# Designing a minibinder for a TetR/AcrR family regulator

The target is a TetR/AcrR family transcriptional regulator from Bacillota: MKQSDVQKKILDTVVTAMQENQNIEKLTNRQIAERAGVNSALINYYFKSKENLLLEAVNICMGNLFEDIIQRTSTEADPLRRLKEMIQGIVSLGYKHYPLVKISILNELSDGGIGTNKMIQPILKEIFQTEKSEYELKLIAAQLLLPLQVIFLNADSYQNYLQKDLKSVEEEQEMLVETIFKNLSLVQ

The starting design is a 63-residue minibinder: SILARLRELKEEGDESGDYSPFDAVLSKFDSSTSDALAYIARHFKGDEELAERIEDFLERVRS

Here is the predicted structure of the unmutated complex.
């Protein structure tokens, strides 16, 4: 089995567990290795730690959400609805795996912080077509994403400030996103 | 998935030397979509080689 095939097997095992709503933080290297059909020593060999493995797996889950929305056509769903669904999905996944996703967001911000902006640029172009310049679309992306990232990174402070339980109550996560969309005039 | 299909076609091209099937799939997307796919491949899925192949395609169509 090729080296990349073994890494993929281990990652797919954890990604599947995340999709099945299992508490992946409580899985041991031995349990992960048994499910993947590999020697448990290979987890530390390829990933250096269980935390790195879990971090890579949550990133794959996030990437799958972005990819799935990007490949849909406007005939399948209105682009504004697709954008809102994508953002709500990312926010929900983020609060579900809060310690891991916090690391991923901090890493993106330390690396310039525009990666997620690039992923929503095609949908923003689809929504606004020729009504907005590239400069305006890039700023709309930042105005949508930066508040969500800052609120997420400082969830304890913002839960108190907003009087919401964002970490635990999905409906309040959905209301947060919907309210930001309305405030930015990203409405039909 | 698009990236899974692109990865398969890249591996076939690595073996045969013919990347025309890979390029054909990418040609159906505009450049901003292909940029997004390269970013996802590199930064969310850890597939540096796939991202580089997509970026090589983008350089060729932009020139």
């Amino acid at each position: 089995m090729k080296q990349s095939d073994v890494q993929k097997k281990i990652l797919d095992t954890v990604v599947t567990a995340m999709q099945e709503n299992q508490n992946i933080e409580k899985l041991t290297n031995r349990q992960i290795a048994e499910r993947a059909g590999v020697n448990s020593a290979l987890i530390n060999y390829y990933f250096k730690s269980k935390e790195n493995l879990l971090l890579e797996a949550v990133n794959i889950c996030m990437g799958n959400l972005f990819e799935d929305i990007i490949q849909r056509t406007s005939t399948e769903a209105d682009p504004l609805r697709r954008l809102k669904e994508m953002i709500q999905g990312i926010v929900s996944l983020g609060y579900k795996h809060y310690p891991l996703v916090k690391i991923s967001i901090l890493n993106e911000l330390s690396d310039g912080g525009i990666g997620t902006n690039k992923m929503i640029q095609p949908i923003l172009k689809e929504i606004f077509q020729t009504e907005k310049s590239e400069y305006e679309l890039k700023l709309i992306a930042a105005q949508l994403l930066l508040p969500l990232q800052v609120i997420f990174l400082n969830a304890d402070s913002y839960q108190n400030y907003l009087q919401k339980d964002l970490k635990s109550v999905e409906e309040e996560q959905e209301m947060l996103v919907e309210t930001i969309f309305k405030n930015l005039s990203l409405v039909q | 998935s698009i990236l899974a299909r692109l990865r398969e076609l890249k591996e076939e091209g690595d073996e045969s030397g013919d990347y025309s099937p890979f390029d054909a799939v990418l040609s159906k997307f505009d450049s901003s979509t292909s940029d997004a796919l390269a970013y996802i491949a590199r930064h969310f899925k850890g597939d540096e080689e796939l991202a580089e192949r997509i970026e090589d395609f983008l350089e060729r169509v932009r020139s």

The site is helical, with nonpolar target residues such as I60, F66, I70 and M119 alongside charged ones such as E67, R82 and E126. At the outset, the binder's third helix lies against it while the N-terminus hydrogen-bonds to target E67. Below, residues numbered up to 49 are the binder's, and those from 59 upward are the target's.

All structures and changes in binding are computed, not measured. Each trial modifies the incumbent, the best design so far.

## Trial 1

A4E in helix 1 accompanies T33M and Y39L in helix 3. A4 and T33 only graze the target, while Y39 rests on G115 and M119. Do these replacements damage binding?

They do; predicted binding suffers, and the starting design stays. E4 makes no lasting contact, M33 meets I70, and L39 touches K118 and M119 but leaves G115. Leucine may cover this patch less well than a flat ring, though its effect is not isolated.

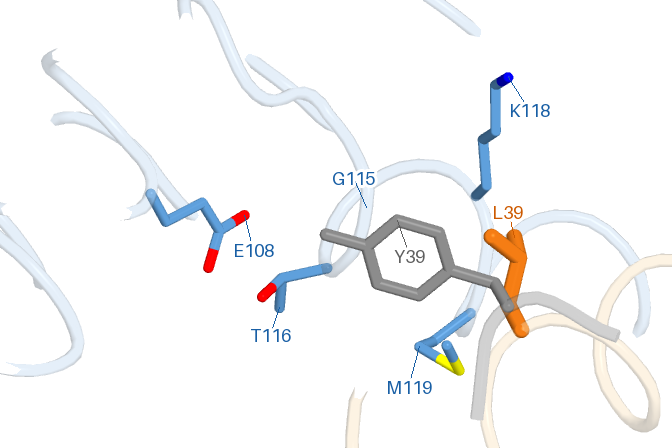
Y39L, with the old side chain gray, the new one orange, and target residues including G115, K118 and M119 blue. Here and below, any dashes link polar atoms that lie close in one sampled model; the text counts only contacts that most of the models share.

## Trial 2

F29Y and S34L alter residues with no steady target contact. F44Y alters a helix 3 ring lying against N59, M62, G63, F66 and M119. Is a colleague right to expect poorer binding?

No, it is predicted to bind more strongly and becomes the incumbent. Loop residue Y29 reaches S74, L34 stays uninvolved, and Y44 keeps its packing partners except M119 while losing a backbone hydrogen bond to I60. Binder D30 gains a salt bridge with R82, so better loop engagement may explain the improvement.

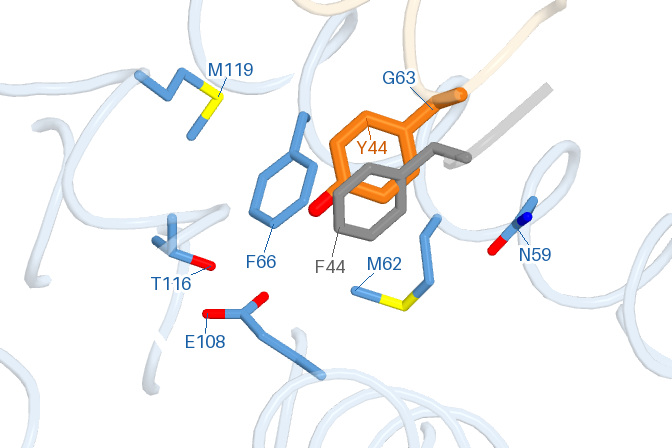
F44Y among target N59, M62, G63, F66 and M119.

## Trial 3

D30S, A36S and K45F come together. D30 pairs with R82 but sits near like-charged E126, A36 touches I70, and K45 lies along G63, hydrogen-bonding to N64 and forming a salt bridge with E67. Does the variant bind more or less avidly?

Apparently neither; predicted binding is about the same, so the incumbent stands. S30 only brushes R82, S36 hydrogen-bonds to the M119 backbone, and F45 covers I60, G63 and N64. The new contacts may offset the lost salt bridges.

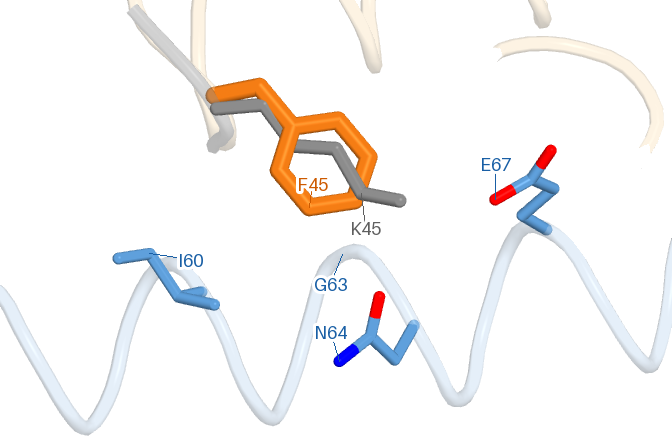
K45F beside target I60, G63, N64 and E67.

## Trial 4

K45F again removes the lysine that engages N64 and E67, now with H43N and E49D at positions lacking steady target contacts. Is this variant worth synthesizing for tighter binding?

Probably not; modelled binding looks unchanged, and the incumbent stays. N43 and D49 remain off the interface, while F45 again rests on I60, G63 and N64. This suggests that aromatic packing can stand in for the lysine's polar bonds.

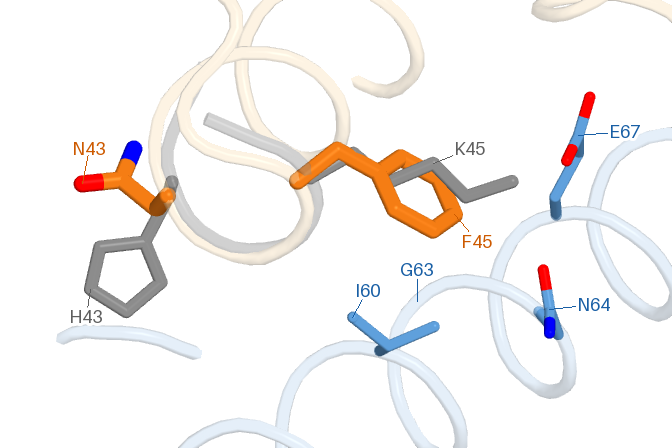
K45F and H43N, shown with target I60, G63, N64 and E67.

## Trial 5

I2S and L3I change the start of helix 1, where both backbones hydrogen-bond to E67 and I2 leans on Q71. K45A shortens the side chain touching G63, N64 and E67. Does this combination harm binding?

It does; predicted binding falls sharply, and the variant is dropped. The backbone bonds survive and S2 hydrogen-bonds to Q71, but A45 has no stable partner. Unlike phenylalanine, alanine offers nothing in return for the lysine's contacts, a plausible source of the loss.

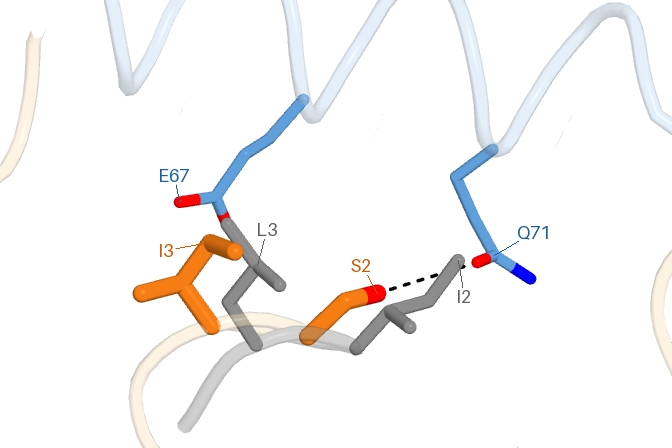
I2S and L3I near target E67 and Q71.

## Trial 6

The replacements are I2T, I40W and K45E. I2 touches E67 and Q71, I40 in helix 3 nestles against G63, F66 and M119, and K45 pairs with E67. Is it true, as a colleague thinks, that the variant binds more poorly?

Yes, far more poorly by prediction, so it is discarded. The binder shifts: T2 and W40 reach I70, E45 hardly meets the target, and S1 and L3 lose E67. Tryptophan's bulk may displace the helix, and glutamate may be repelled by E67.

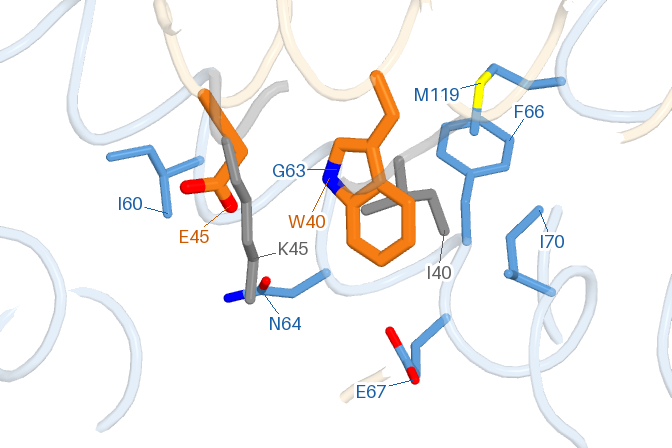
I40W and K45E with target G63, N64, F66, E67, I70 and M119.

## Trial 7

S1Y and L3Y enlarge residues that hydrogen-bond to E67, while Y29T removes the ring resting on S74. Is binding now more or less avid?

Much less avid, the prediction indicates, and the incumbent holds. Y3 still touches E67, but the first three residues lose their hydrogen bonds to it. T29 loses contact, and the D30 salt bridge to R82 disappears. Both the terminus and the loop appear to lose their grip.

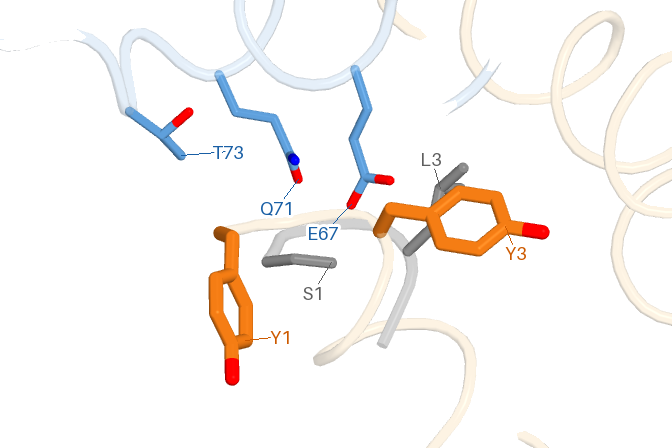
L3Y and S1Y near target E67, Q71 and T73, with the old binder laid onto the new pose.

## Trial 8

This trial combines I2V, A36T and E48D. I2 contacts E67 and Q71, A36 touches I70, and E48 in helix 4 has no steady partner. Would this be worth making to tighten binding?

Probably not; computed binding is similar, and nothing carries forward. V2 keeps the backbone bond to E67, T36 adds packing and a hydrogen bond at M119, and D48 stays uninvolved. Lost packing of D30 on R82 and S32 on I123 may cancel any gain.

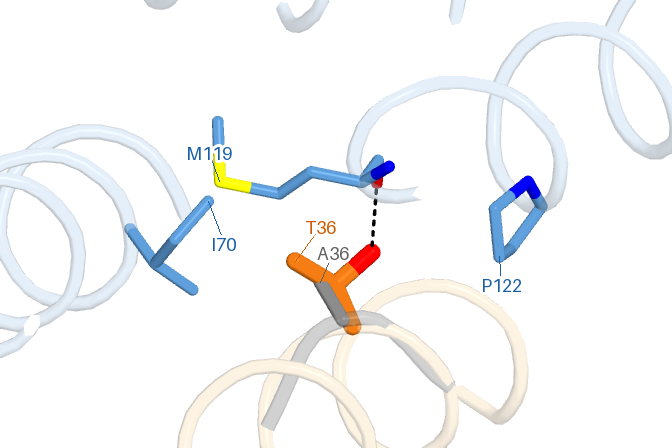
A36T beside target I70, M119 and P122.

## Trial 9

D30L removes the loop's charged partner for R82. In helix 3, D35A and A36Y change residues touching P122 and I70, respectively. Do they impair binding?

They do, severely in the prediction, and the incumbent remains. L30 only skims R82, A35 keeps P122, and Y36 reaches I70, M86, M119 and I123. However, Y29, L37 and I40 each lose a contact. The large ring may crowd out its neighbours, compounding the loss of the salt bridge.

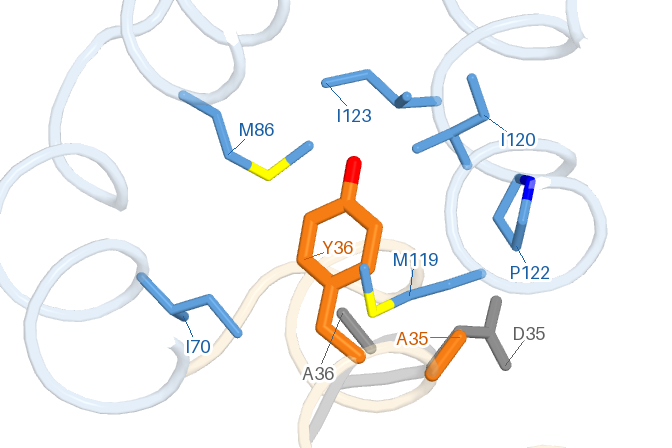
A36Y and D35A among target I70, M86, M119, P122 and I123.

## Trial 10

A36I, Y39E and Y44M all fall in helix 3. A36 touches I70; Y39 covers G115, K118 and M119 and hydrogen-bonds to the G115 backbone; Y44 lies on N59, M62, G63 and F66. A colleague suspects weaker binding. Is that so?

Yes, predicted binding is weaker, and the variant is set aside. I36 adds M86 and M119, but E39 disengages and M44 loses N59. Giving up both rings probably costs more than isoleucine supplies.

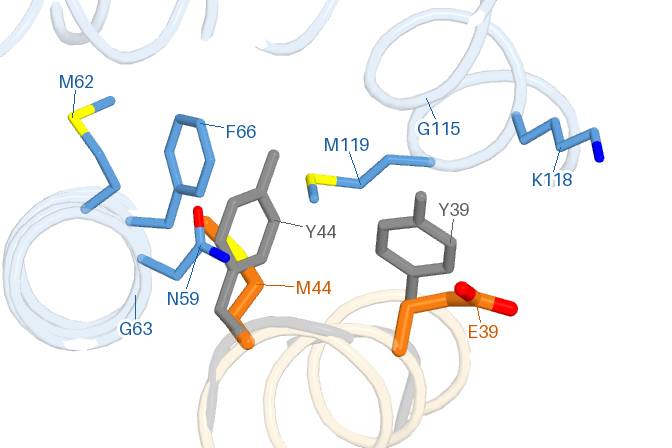
Y44M and Y39E with target N59, M62, F66, G115, K118 and M119.

## Trial 11

D30S and K45F return, now with T33D. D30 and K45 form salt bridges with R82 and E67, respectively, while T33 only grazes I70, S74 and R82. Does the binder hold on more or less avidly?

More avidly, by prediction, and this becomes the incumbent. D33 touches I70 and takes over the salt bridge to R82, S30 hydrogen-bonds to that arginine, and F45 covers I60, G63 and N64. Moving the negative charge may preserve attraction to R82 while easing repulsion from E126. Comparison with trial 3 points to T33D, although that variant also carries A36S.

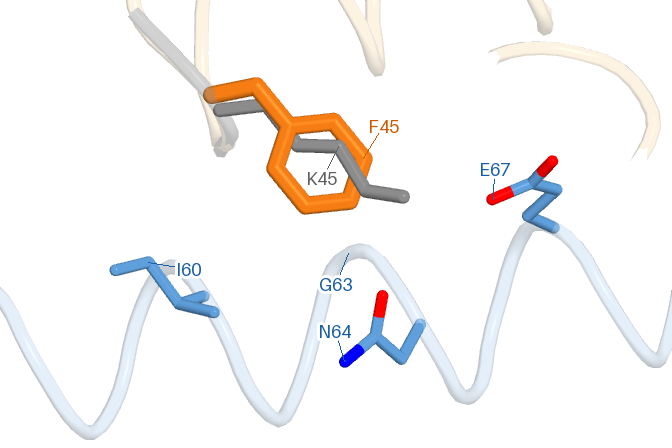
K45F against target I60, G63, N64 and E67.

## Trial 12

S1H and I2S alter the terminus that meets E67 and Q71. S32L replaces a helix 3 serine that hydrogen-bonds to R82 and E126 and touches P122 and I123. Does this variant merit synthesis as a tighter binder?

No, it is expected to bind far worse and is dropped. H1 and S2 still bond to E67, but L32 retains only P122, and S30 and D33 lose their bonds to R82. Leucine, larger and lacking a hydroxyl, probably disrupts this polar network.

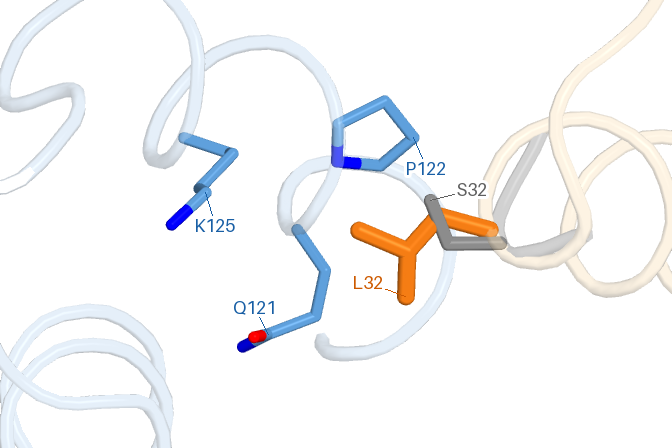
S32L near target Q121, P122 and K125, with the old binder superimposed on the new pose.

## Trial 13

S32V and D33Y replace two partners of R82, and Y39L replaces the ring spanning G115, K118 and M119. Is binding damaged?

It is; modelled binding suffers greatly, so the incumbent stays. V32 touches only P122, Y33 lies against I70, Q71 and S74, and S30 also loses its bond to R82. L39 leaves G115, as in trial 1. Either the broken arginine network or the missing ring could account for the decline.

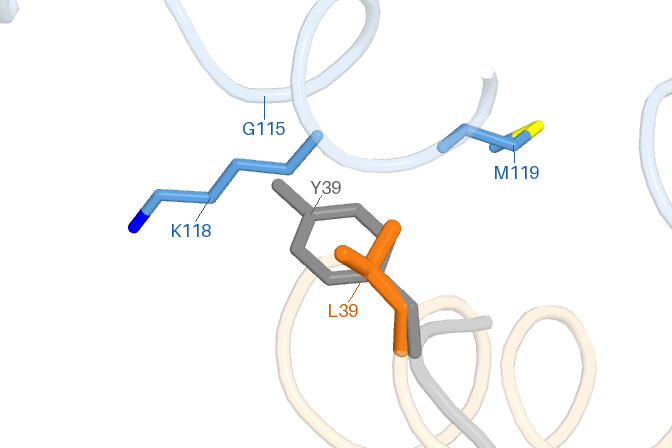
Y39L beside target G115, K118 and M119.

## Trial 14

Y39Q, H43Y and F45H change helix 3. Y39 hydrogen-bonds to the G115 backbone, H43 brushes N59, and F45 covers I60, G63 and N64. Should we believe a colleague who expects poorer binding?

Yes, predicted binding is much poorer, and the variant is rejected. Q39 keeps its packing without the hydrogen bond, Y43 reaches D111, G115 and M119, and H45 trades its packing for a hydrogen bond to E67. Farther away, S30 and D33 lose their bonds to R82, suggesting that the new contacts come at the expense of the wider fit.

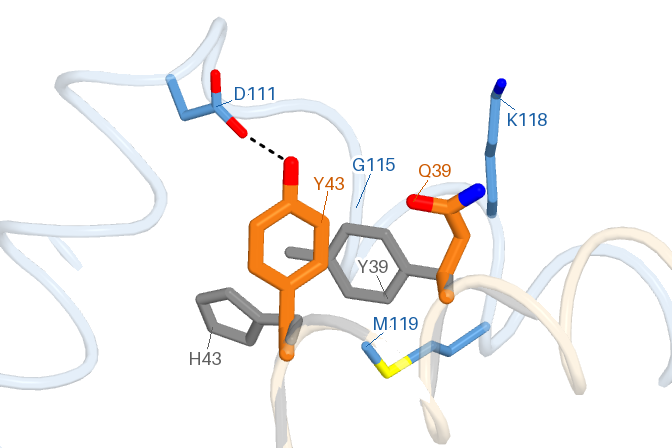
Y39Q and H43Y near target D111, G115, K118 and M119, with the old binder overlaid on the new pose.

## Trial 15

L3F changes a residue touching E67. Y44F removes a hydroxyl from the ring on N59, M62, G63 and F66, and F45Y adds one to the ring on I60, G63 and N64. Does binding become more or less avid?

Apparently neither; the prediction is comparable, and the incumbent is kept. F3 and F44 preserve their predecessors' contacts, while Y45 adds hydrogen bonds to G63, N64 and E67. The contacts do not explain why these bonds bring no gain.

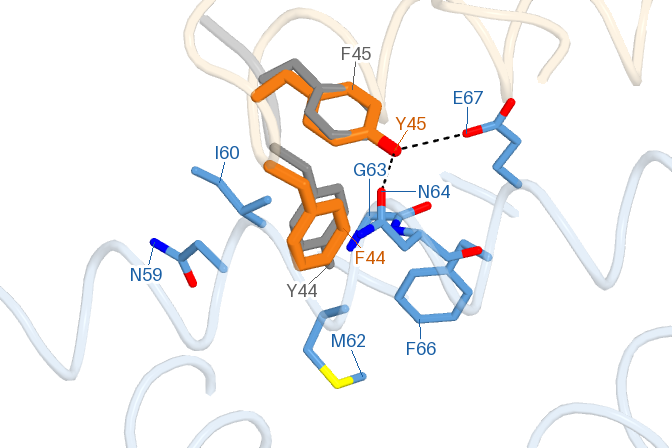
Y44F and F45Y among target N59, I60, G63, N64, F66 and E67.

## Trial 16

I2T changes a residue touching E67 and Q71, D33E lengthens the acid paired with R82, and Y44A removes the ring on N59, M62, G63 and F66. Is this worth synthesizing for a tighter hold?

No, computed binding is far weaker, and the incumbent stands. T2 keeps its backbone bond, but A44 scarcely reaches the target. E33 pairs with R72 instead, and both S30 and S32 lose their bonds to R82. Lost ring packing and a redirected charge are both likely contributors.

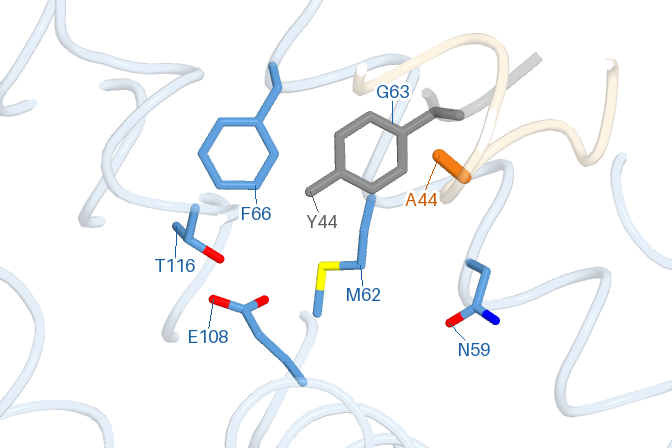
Y44A with target N59, M62, G63 and F66.

## The final design

The best design comes from trial 11 and carries F29Y, D30S, T33D, S34L, F44Y and K45F. It is predicted to bind far better than the start, with a confidently modelled interface.

Its sequence is: SILARLRELKEEGDESGDYSPFDAVLSKYSSSDLDALAYIARHYFGDEELAERIEDFLERVRS

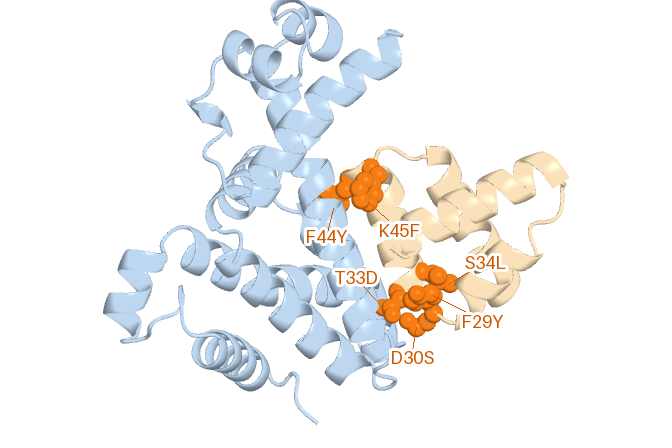
The final complex, with the target pale blue, the binder pale orange, and side chains that differ from the start as orange spheres.

## What this target wants

The predictions favor a largely nonpolar face on binder helix 3: tyrosine at 39 over target G115 and M119, isoleucine at 40 against F66, and tyrosine or phenylalanine at 44 and 45 around G63, where glycine's missing side chain plausibly leaves room for rings. Lysine also serves at 45.

They also favor polar anchors on either side. Binder residues 1 to 3 hydrogen-bond to target E67, largely through the backbone, and tolerate valine at 2 or phenylalanine at 3. Serines at 30 and 32 and aspartate at 33 engage target R82, with Y29 nearby on S74.

Because replacements come in groups, individual blame is uncertain. Still, the predictions argue against replacing Y39, removing the ring at 44, or placing alanine, glutamate or histidine at 45. They also discourage nonpolar residues at 32, longer side chains at 33, and bulky rings at 1, 36 or 40.